A single tryptophan appears in the sequence of the target, the bacterial protein GlcG, and it sits on a helix in a site built from helices, loops and a short stretch of strand. The binder is a nanobody of 115 residues, with three variable loops called CDR1, CDR2 and CDR3. Every structure and binding outcome described here comes from computational prediction, and none has been measured.

Target sequence: MLTLDKARIIIAEAMKMGAAKGFKPLTIAVLDAGGALIALERADGSSRMRPDIAMGKANGAIAMGMGSRAIWQRAEQQPYFIQSMNALAKGVLVPVPGGVLVRGEGNVILGAVGITGDTSDNDEAAATAGIEAAGFTADGG

Starting nanobody: QLQLVESGGGLVQAGGSMRLSCAASRNIINYFLGWHRQAPGKQRELVAKIIFGSTDYADSVKGRFTISRDNTKNTVYLQMNSLKVEDTAVYYCAAIDLMKSKEYWGQGTQVTVSS

The two are predicted to dock like this:
């Protein structure tokens, strides 16, 4: 189960990894399998648009059933398709790395983590670290 | 690296229309784009934003302003209709690089709405 307690572990460990690696201030959102927000933290110094970006990365991953790296790769090859998917998701789909599925036993999608603040590769790495520290499988796509 | 250049501002009568353009120096498909404005003595405020195909607006301009983009011209637009004196401000184009988490701002263009 992706509980609030697990979401807090994910956020704390992602923030810790980001600090250890010298990342810029992160904003981290954890969504459940239905795309509902469980928890969000915005580090000091992050712009007011960062929660929207973080939630969009996570929700896009849930909506398409794939980590946002895969969505990003699709957007590079078929931008009009991803533009259509963004519209169907009512704008809550951000197709760059940093939206990472939280998978449990049997590869079941339990939710997703969205991170923004540093480069998309670093955002994904922080999300992966947090998810794995909470005992889940990370799938960034 | 990304350069944003606004154009299209100027003087317009209340009730009139104006279109602002923001030309980007490179492809903007992966950017979170917006128009902000700053009236004399006030803080800069978000007016309109566009991410891919989805748009949102400040309540004060909803129904009168439309943000759009043309990816073939690397340009974002703000169509402003039914202009009011309180729309007088410097309008700024902004873009957030979704991959590198970097924010870019244009120099601004003055819009003056006369009664």
């Amino acid at each position: 189960m992706l509980t609030l307690d697990k979401a807090r572990i994910i956020i704390a460990e992602a923030m810790k990894m980001g600090a250890a690696k010298g990342f810029k201030p992160l904003t981290i959102a954890v969504l459940d399998a239905g795309g509902a927000l469980i928890a969000l933290e915005r580090a000091d110094g992050s712009s007011r648009m960062r929660p929207d970006i973080a939630m969009g990365k996570a929700n896009g991953a849930i909506a398409m059933g794939m980590g946002s790296r895969a969505i990003w790769q699709r957007a590079e090859q078929q931008p009009y398709f991803i533009q259509s998917m963004n519209a169907l998701a009512k704008g809550v789909l951000v197709p760059v790395p940093g939206g990472v599925l939280v998978r449990g036993e049997g590869n079941v999608i339990l939710g997703a983590v969205g991170i923004t603040g540093d480069t998309s590769d670093n955002d994904e790495a922080a999300a992966t670290a947090g998810i794995e520290a909470a005992g889940f499988t990370a799938d960034g796509g | 690296q990304l350069q944003l250049v606004e154009s299209g501002g100027g003087l317009v009568q209340a009730g009139g229309s104006m279109r602002l353009s923001c030309a980007a120096s490179r492809n903007i498909i992966n950017y979170f784009l917006g128009w902000h404005r700053q009236a004399p003595g006030k803080q800069r405020e978000l007016v309109a934003k566009i991410i891919f195909g989805s748009t949102d607006y400040a309540d004060s301009v909803k129904g009168r302003f439309t943000i759009s983009r043309d990816n073939t011209k690397n340009t974002v637009y703000l169509q402003m209709n039914s202009l009011k004196v309180e729309d007088t401000a410097v309008y700024y184009c902004a873009a957030i690089d979704l991959m590198k988490s970097k924010e870019y701002w244009g120099q601004g263009t003055q819009v003056t709405v006369s009664s």

Residues are numbered sequentially along each chain, with no antibody numbering scheme. Each mutant is made from, and compared with, the best design so far, called the template. The first template is the starting nanobody, which cannot be placed reliably on GlcG, so its residues have no known contacts.

The first mutant changes all three loops, with p.Asn30Arg in CDR1, p.Phe52Val in CDR2 and p.Ser101Tyr in CDR3. It is a poorer predicted binder than the template. Two side chains grow and an aromatic ring disappears, but with no dependable pose the loss cannot be traced to any one change.

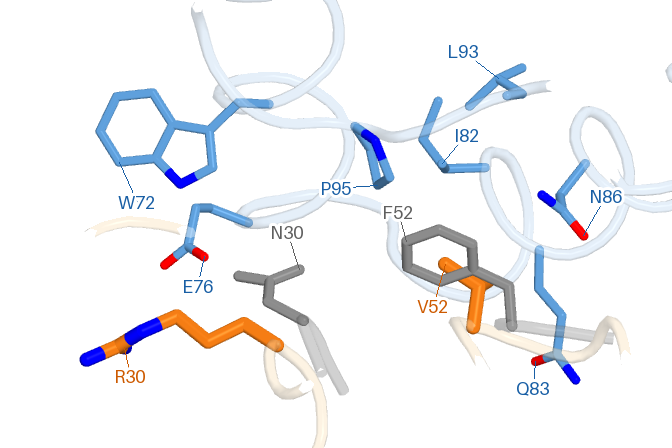
Binder edits p.Phe52Val and p.Asn30Arg, old side chains in gray and new in orange, with target residues including Trp72, Asn86 and Pro95 in blue. In every panel, a dashed line is a polar contact in that particular model; the discussion ignores those that don't recur across predictions.

The same positions next receive p.Asn30Asp, p.Phe52Ile and p.Ser101Arg. Again the result is a poorer predicted binder. It carries a new acid in CDR1 and a new base in CDR3, but its placement is too uncertain to show what either charge meets.

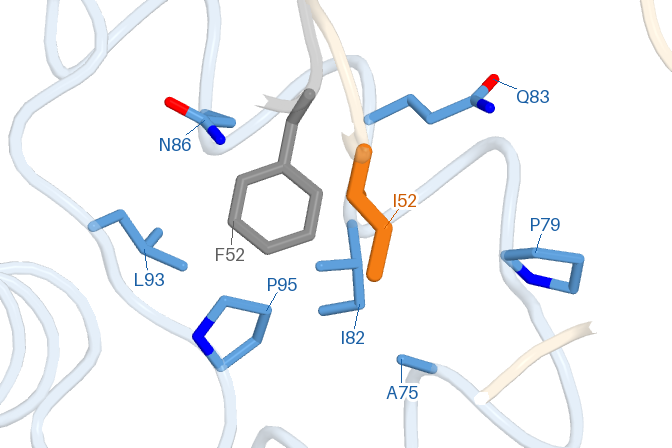
Binder edit p.Phe52Ile, with target residues including Ile82, Asn86, Leu93 and Pro95.

Leaving the binder's Asn30 alone, the third mutant pairs p.Phe52His with p.Ser101Tyr. This too is a poorer predicted binder, with no settled pose. Editing position 30 is therefore unnecessary for a loss, which suggests that Phe52, Ser101 or both are worth keeping.

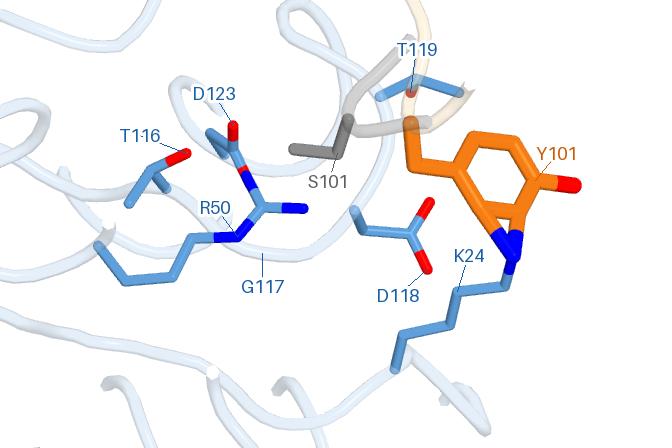
Binder edit p.Ser101Tyr, with target residues including Arg50, Thr116, Gly117 and Asp118.

Another pairing puts p.Phe32Met in CDR1 and p.Ser101His in CDR3. The mutant is a poorer predicted binder and still lacks a reliable placement. Every mutant so far enlarges the binder's Ser101, hinting that room there is limited, although that edit never comes alone.

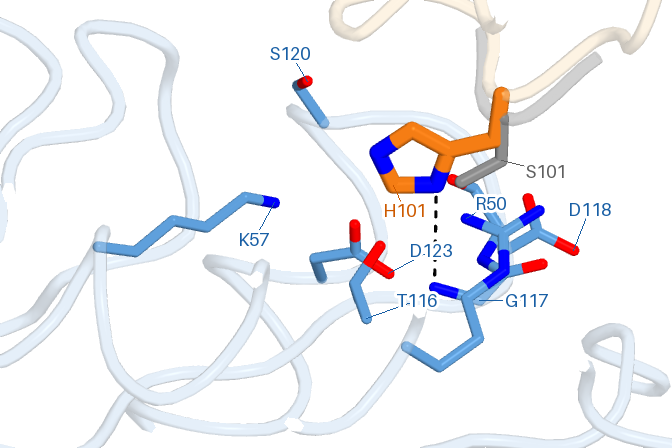
Binder edit p.Ser101His, with target residues including Arg50, Lys57, Thr116 and Asp118.

The single edit p.Leu98Ser exchanges a hydrophobic CDR3 side chain for a small polar one. Predicted binding is about the same, and the template stays. Since neither design docks convincingly, the tie says little about what leucine could do in a formed interface.

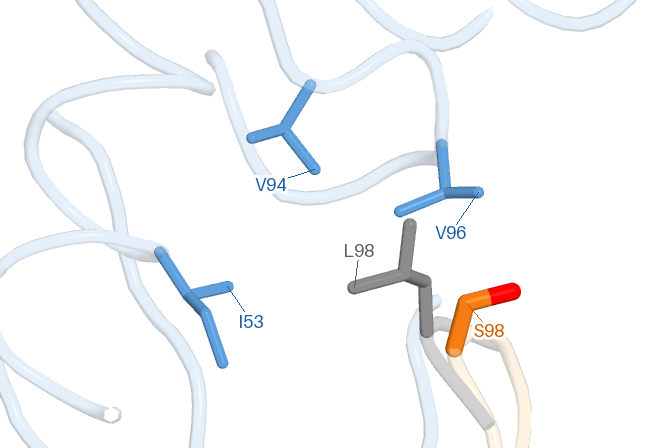
Binder edit p.Leu98Ser, with the target's Ile53, Val94 and Val96.

In CDR1, p.Ile29Tyr replaces a branched hydrocarbon with a larger ring bearing a hydroxyl. This makes a comparable predicted binder, and the edit is not kept. No trustworthy pose emerges to show whether the ring reaches GlcG.

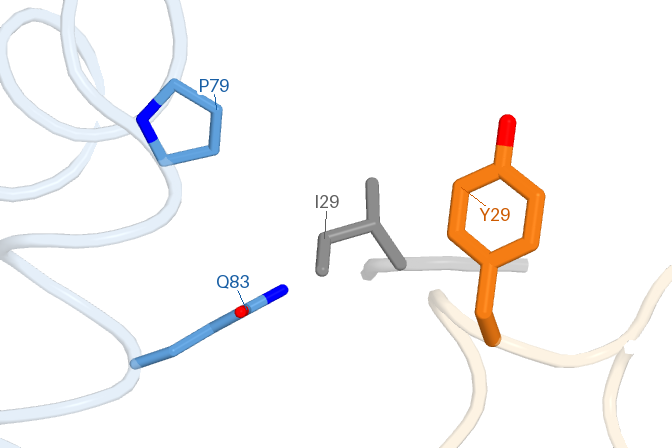
Binder edit p.Ile29Tyr, with the target's Pro79 and Gln83.

The next mutant combines p.Ile51Arg and p.Ser54Thr in CDR2 with p.Leu98Ile in CDR3. It comes out a poorer predicted binder. Putting a charge in place of isoleucine is the most drastic of these changes, but there are no dependable contacts to single it out.

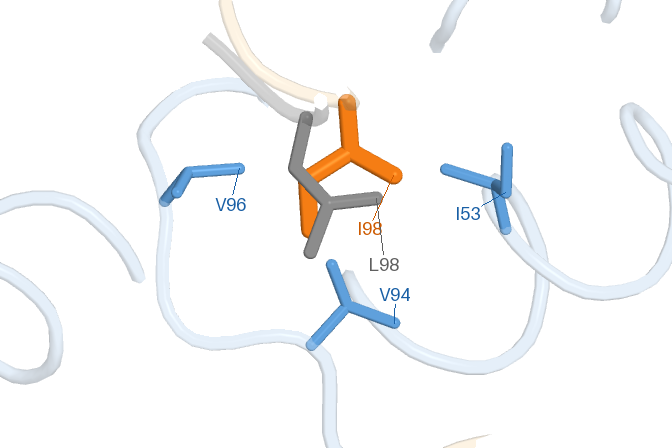
Binder edit p.Leu98Ile, with the target's Ile53, Val94 and Val96.

With p.Lys100Ser, a long, positively charged CDR3 side chain becomes short and neutral. The mutant is a better predicted binder and becomes the template. The nanobody now has a credible pose, in which Ser100 only brushes the target's Lys24, Asp118 and Thr119. Because serine does so little, the gain probably comes from removing lysine, whose bulk or charge may be unwelcome near the target's Lys24.

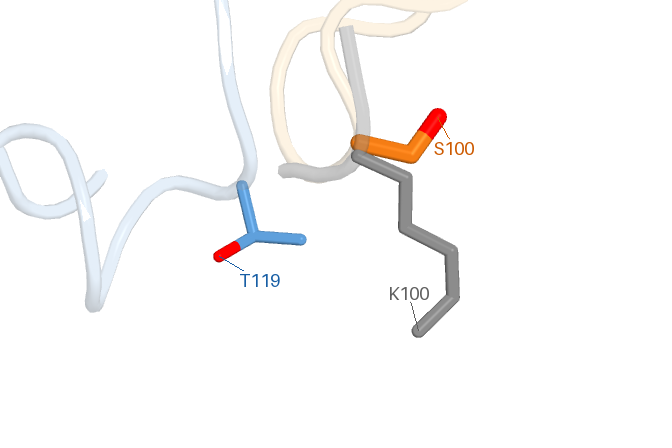
Binder edit p.Lys100Ser, with the target's Thr119.

On this template, p.Phe32His alters a CDR1 ring that rests against the target's helical residues Met49, Asp52 and Ile53. The result is a poorer predicted binder, and the pose becomes uncertain again. In these surroundings, the smaller, more polar histidine may fail to replace the hydrophobic packing of phenylalanine.

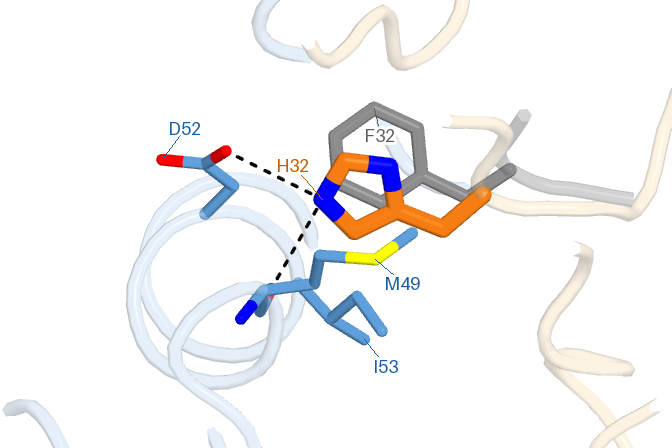
Binder edit p.Phe32His, with the target's Met49, Asp52 and Ile53.

Two serines change in p.Ser54Val and p.Ser100Lys. The binder's Ser54 hydrogen-bonds to the backbone of the target's Gly91, while Ser100 makes only the light contacts just described. This mutant is a far poorer predicted binder and has no reliable placement. Valine lacks a hydroxyl for that bond, and the lysine undoes the earlier improvement, so both edits may contribute.

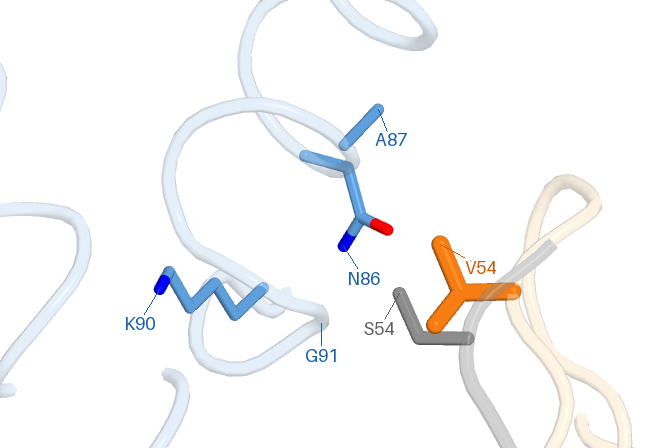
Binder edit p.Ser54Val, with the target's Asn86, Ala87, Lys90 and Gly91.

Next, p.Phe32His is combined with p.Ile51Leu. In the template, Phe32 lies against the target's Met49, Asp52 and Ile53, and Ile51 grazes the target's Asn86, Gly91 and Val94. The pair gives a far better predicted binder, and both edits pass into the template. His32 keeps the ring's packing partners and adds hydrogen bonds to the target's Asp52 and Met49 backbone, while Leu51 packs against that same aspartate.

Nearby, the binder's Lys49 gains a hydrogen bond to the backbone of the target's Arg48, and the binder's Phe52 settles onto the target's Val94. A bond from the binder's Glu103 to the target's Ser47 is lost. Only Leu51 separates this mutant from the one with histidine alone, so leucine's shape plausibly lets histidine reach its polar partners. Leucine is not tested beside Phe32, which leaves histidine's own share unknown.

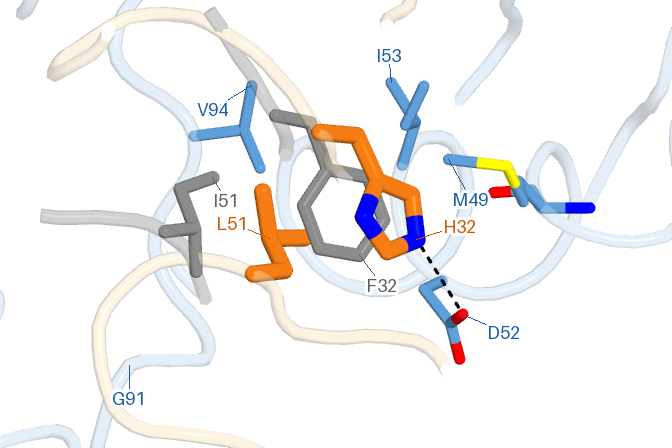
Binder edits p.Phe32His and p.Ile51Leu, with the target's Met49, Asp52, Ile53, Gly91 and Val94.

The edit p.Lys49Asn shortens and neutralizes a CDR2 lysine that lies against the target's Asp52, forms a salt bridge with it and bonds to the Arg48 backbone. A far poorer predicted binder results. Asn49 makes no lasting contact, and the binder's His32 loses both its hydrogen bonds and its packing against Asp52. The binder's Leu51 and Ser54 pick up contacts with the target's Val94 and Gly91, respectively, but its Asp56 now sits near the like charge of Asp52. Lysine's reach and positive charge seem to hold this whole polar cluster together.

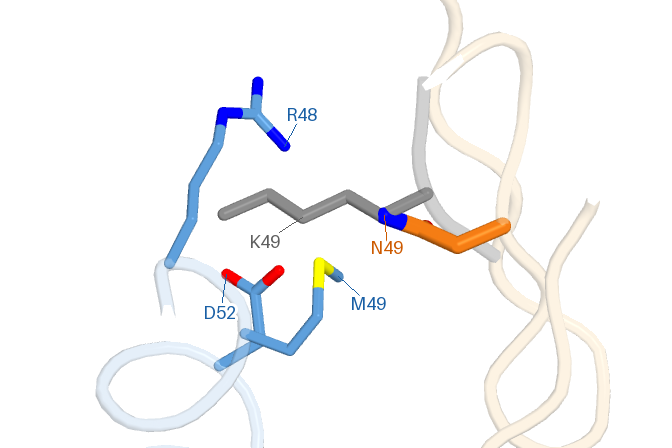
Binder edit p.Lys49Asn, with the target's Arg48, Met49 and Asp52.

Three edits arrive together in p.Ser54Ala, p.Met99Lys and p.Lys102Asp. In the current template, Ser54 only skims the target's Lys90, and Lys102 in CDR3 has no stable partner. The binder's Met99 nestles against the target's Trp72, Val96 and Pro97, with its backbone bonded to Ser120. The mutant is a poorer predicted binder. Ala54 makes only faint contacts, Asp102 gains a salt bridge to the target's Lys24, and Lys99 still lies on Trp72 and Val96 but loses Pro97 and part of the bonding to Ser120. The cost of a charge in this hydrophobic patch may outweigh the new bridge.

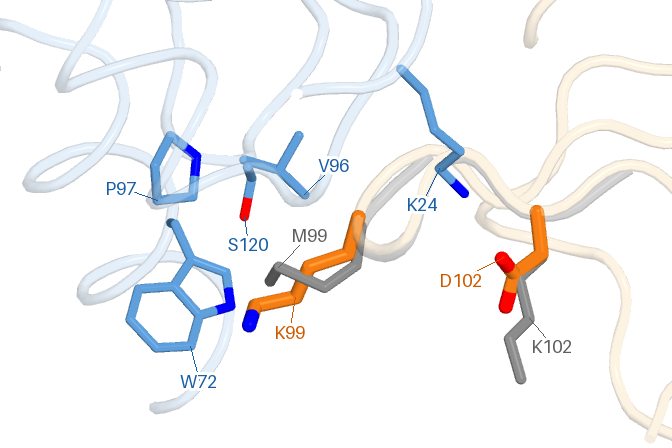
Binder edits p.Met99Lys and p.Lys102Asp, with the target's Lys24, Trp72, Val96, Pro97 and Ser120.

The edits p.Leu33Val and p.Leu51Ile replace a CDR1 leucine that scarcely reaches the target's Met49 and the CDR2 leucine resting on the target's Asp52. Together they make a far poorer predicted binder. Val33 still grazes Met49, whereas Ile51 leaves Asp52 for glancing contacts with the target's Ile53, Gly91 and Val94. Added packing between the binder's Met99 and the target's Ser120 does not compensate. As before, His32 fares badly alongside Ile51, perhaps because isoleucine branches closer to the backbone than leucine, though Val33 could also disturb the nanobody's fold.

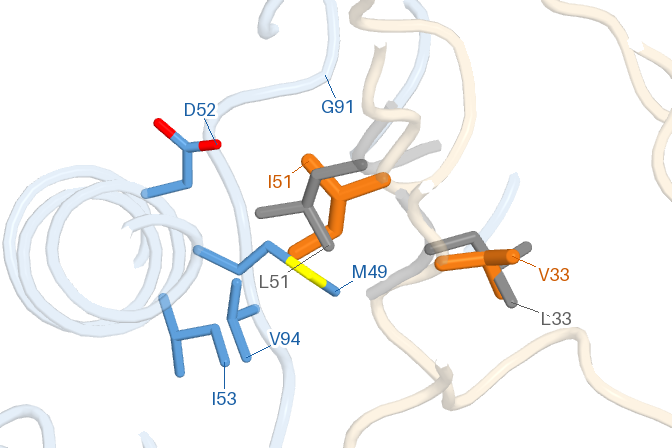
Binder edits p.Leu51Ile and p.Leu33Val, with the target's Met49, Asp52, Ile53, Gly91 and Val94.

Each loop takes one edit in p.Ile29Ala, p.Gly53Thr and p.Lys102Asp. Of the old residues, Ile29 and Lys102 have no steady partner, and Gly53 just reaches the target's Gly91. This is a better predicted binder, and all three edits join the template. Ala29 remains without a partner, Thr53 hydrogen-bonds to the backbone of the target's Lys90 and Gly91, and Asp102 again bridges to the target's Lys24. Either new polar contact could explain the gain, and an indirect effect of alanine cannot be excluded.

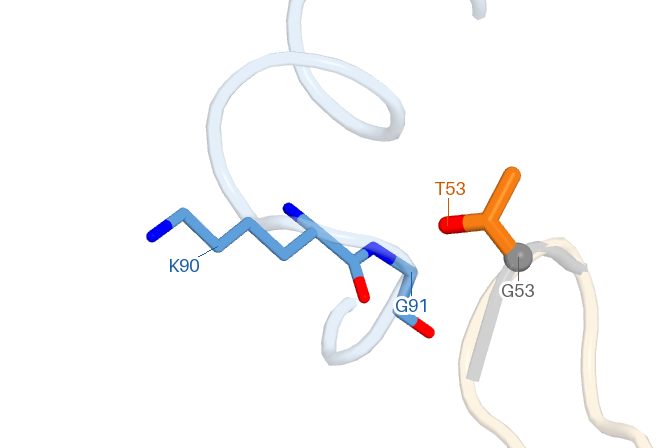
Binder edit p.Gly53Thr, with the target's Lys90 and Gly91.

The combination p.His32Trp, p.Ile96Met and p.Leu98Met changes residues that all pack around the target's Ile53. His32 also bonds to the target's Met49 and Asp52, while in CDR3, Ile96 covers the target's Met49 and Arg50, and Leu98 meets its Val94. The outcome is a far poorer predicted binder.

Trp32 packs against Met49, Ile53 and Val94 without histidine's hydrogen bonds, Met96 loses Met49, and Met98 shifts to the target's Val96 and Ser120. The binder's Lys49 and Leu51 stop packing against Asp52, and the bond to Arg48 goes, although new contacts form with the target's Gln83, Asn86 and Ser120. The bulky tryptophan may push the polar cluster apart, but its effect cannot be separated from that of the methionines.

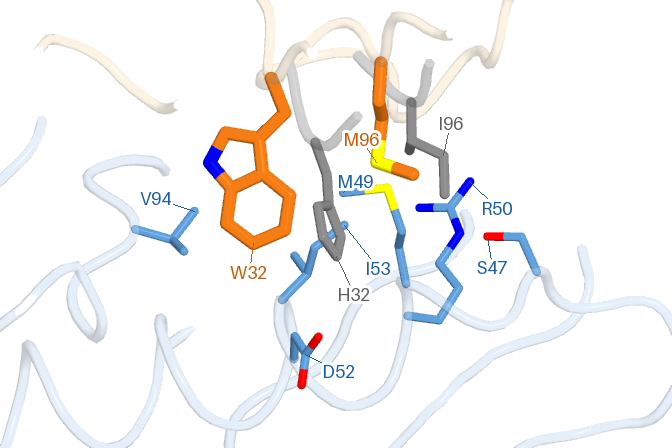
Binder edits p.His32Trp and p.Ile96Met, with target residues including Met49, Arg50, Asp52, Ile53 and Val94.

On its own, p.Met99Gly removes the side chain lying against the target's Trp72, Val96 and Pro97. The mutant is a poorer predicted binder. Gly99 retains a backbone bond to the target's Ser120 but none of the packing, and the binder's Thr53 loses its bond to the target's Lys90. Methionine's hydrophobic contact probably matters, and glycine may also loosen the loop.

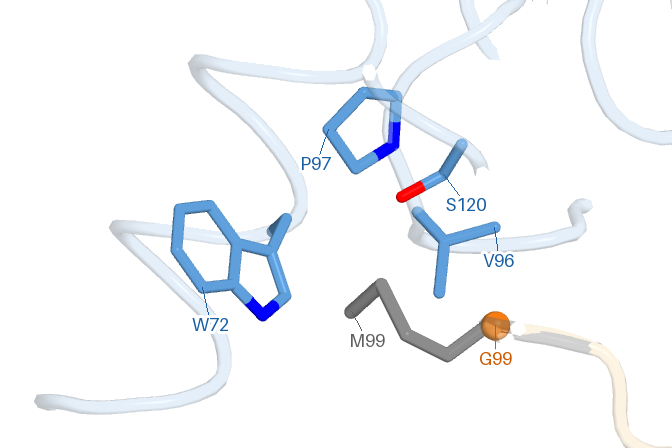
Binder edit p.Met99Gly, with the target's Trp72, Val96, Pro97 and Ser120.

Another mutant carries p.Gly34Met, p.Phe52Asn and p.Met99Leu. Gly34 in CDR1 lightly touches the target's Met49, Phe52 spreads over the target's Asn86, Gly91, Val94 and Pro95, and Met99 occupies the patch beside Trp72. It is a far poorer predicted binder, with no dependable pose from which to read contacts. Loss of the aromatic surface, crowding at position 34 and a worse fit at position 99 are all possible causes.

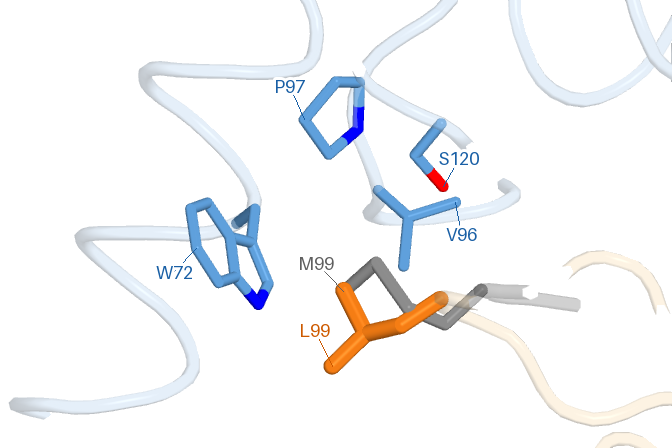
Binder edit p.Met99Leu, with the target's Trp72, Val96, Pro97 and Ser120.

The best design overall is the template carrying p.Ile29Ala, p.Phe32His, p.Ile51Leu, p.Gly53Thr, p.Lys100Ser and p.Lys102Asp. It is a far better predicted binder than the starting nanobody, and its interface is modelled with confidence.

Final nanobody: QLQLVESGGGLVQAGGSMRLSCAASRNIANYHLGWHRQAPGKQRELVAKILFTSTDYADSVKGRFTISRDNTKNTVYLQMNSLKVEDTAVYYCAAIDLMSSDEYWGQGTQVTVSS

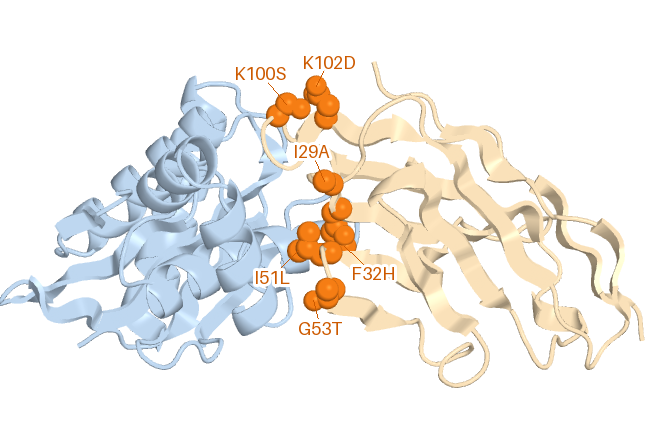
The whole final complex, with the target in pale blue, the binder in pale orange and the side chains that differ from the start as orange spheres.

The predictions favor a binder that meets the target's stretch from Arg48 to Ile53 with closely fitted polar groups and hydrophobic support. Around the target's Asp52, that means a long positive side chain at binder position 49 and a hydrogen-bonding histidine at 32, accompanied by leucine at 51. The binder's Ile96 and Leu98 cover the target's Ile53, while framework residues His36 and Leu46 rest on the target's Met49 and Arg48, respectively.

Beyond that cluster, the favored binder has an aromatic ring at 52 over the target's Val94 and Pro95, a threonine at 53 to bond with the loop backbone, and a hydrophobic methionine at 99 beside the target's Trp72. Its small Ser101 bonds to the target's Arg50 and the strand from Thr116 to Asp118, and its acidic Asp102 and Glu103 pair with the target's Lys24 and Arg50, respectively.

Single edits argue against lysine at binder position 100, asparagine at 49, glycine at 99, and histidine at 32 while 51 is isoleucine. With less certainty, because these edits come in groups, the predictions also disfavor tryptophan at 32, a charge at 99, bulk at 101 and loss of the phenylalanine at 52.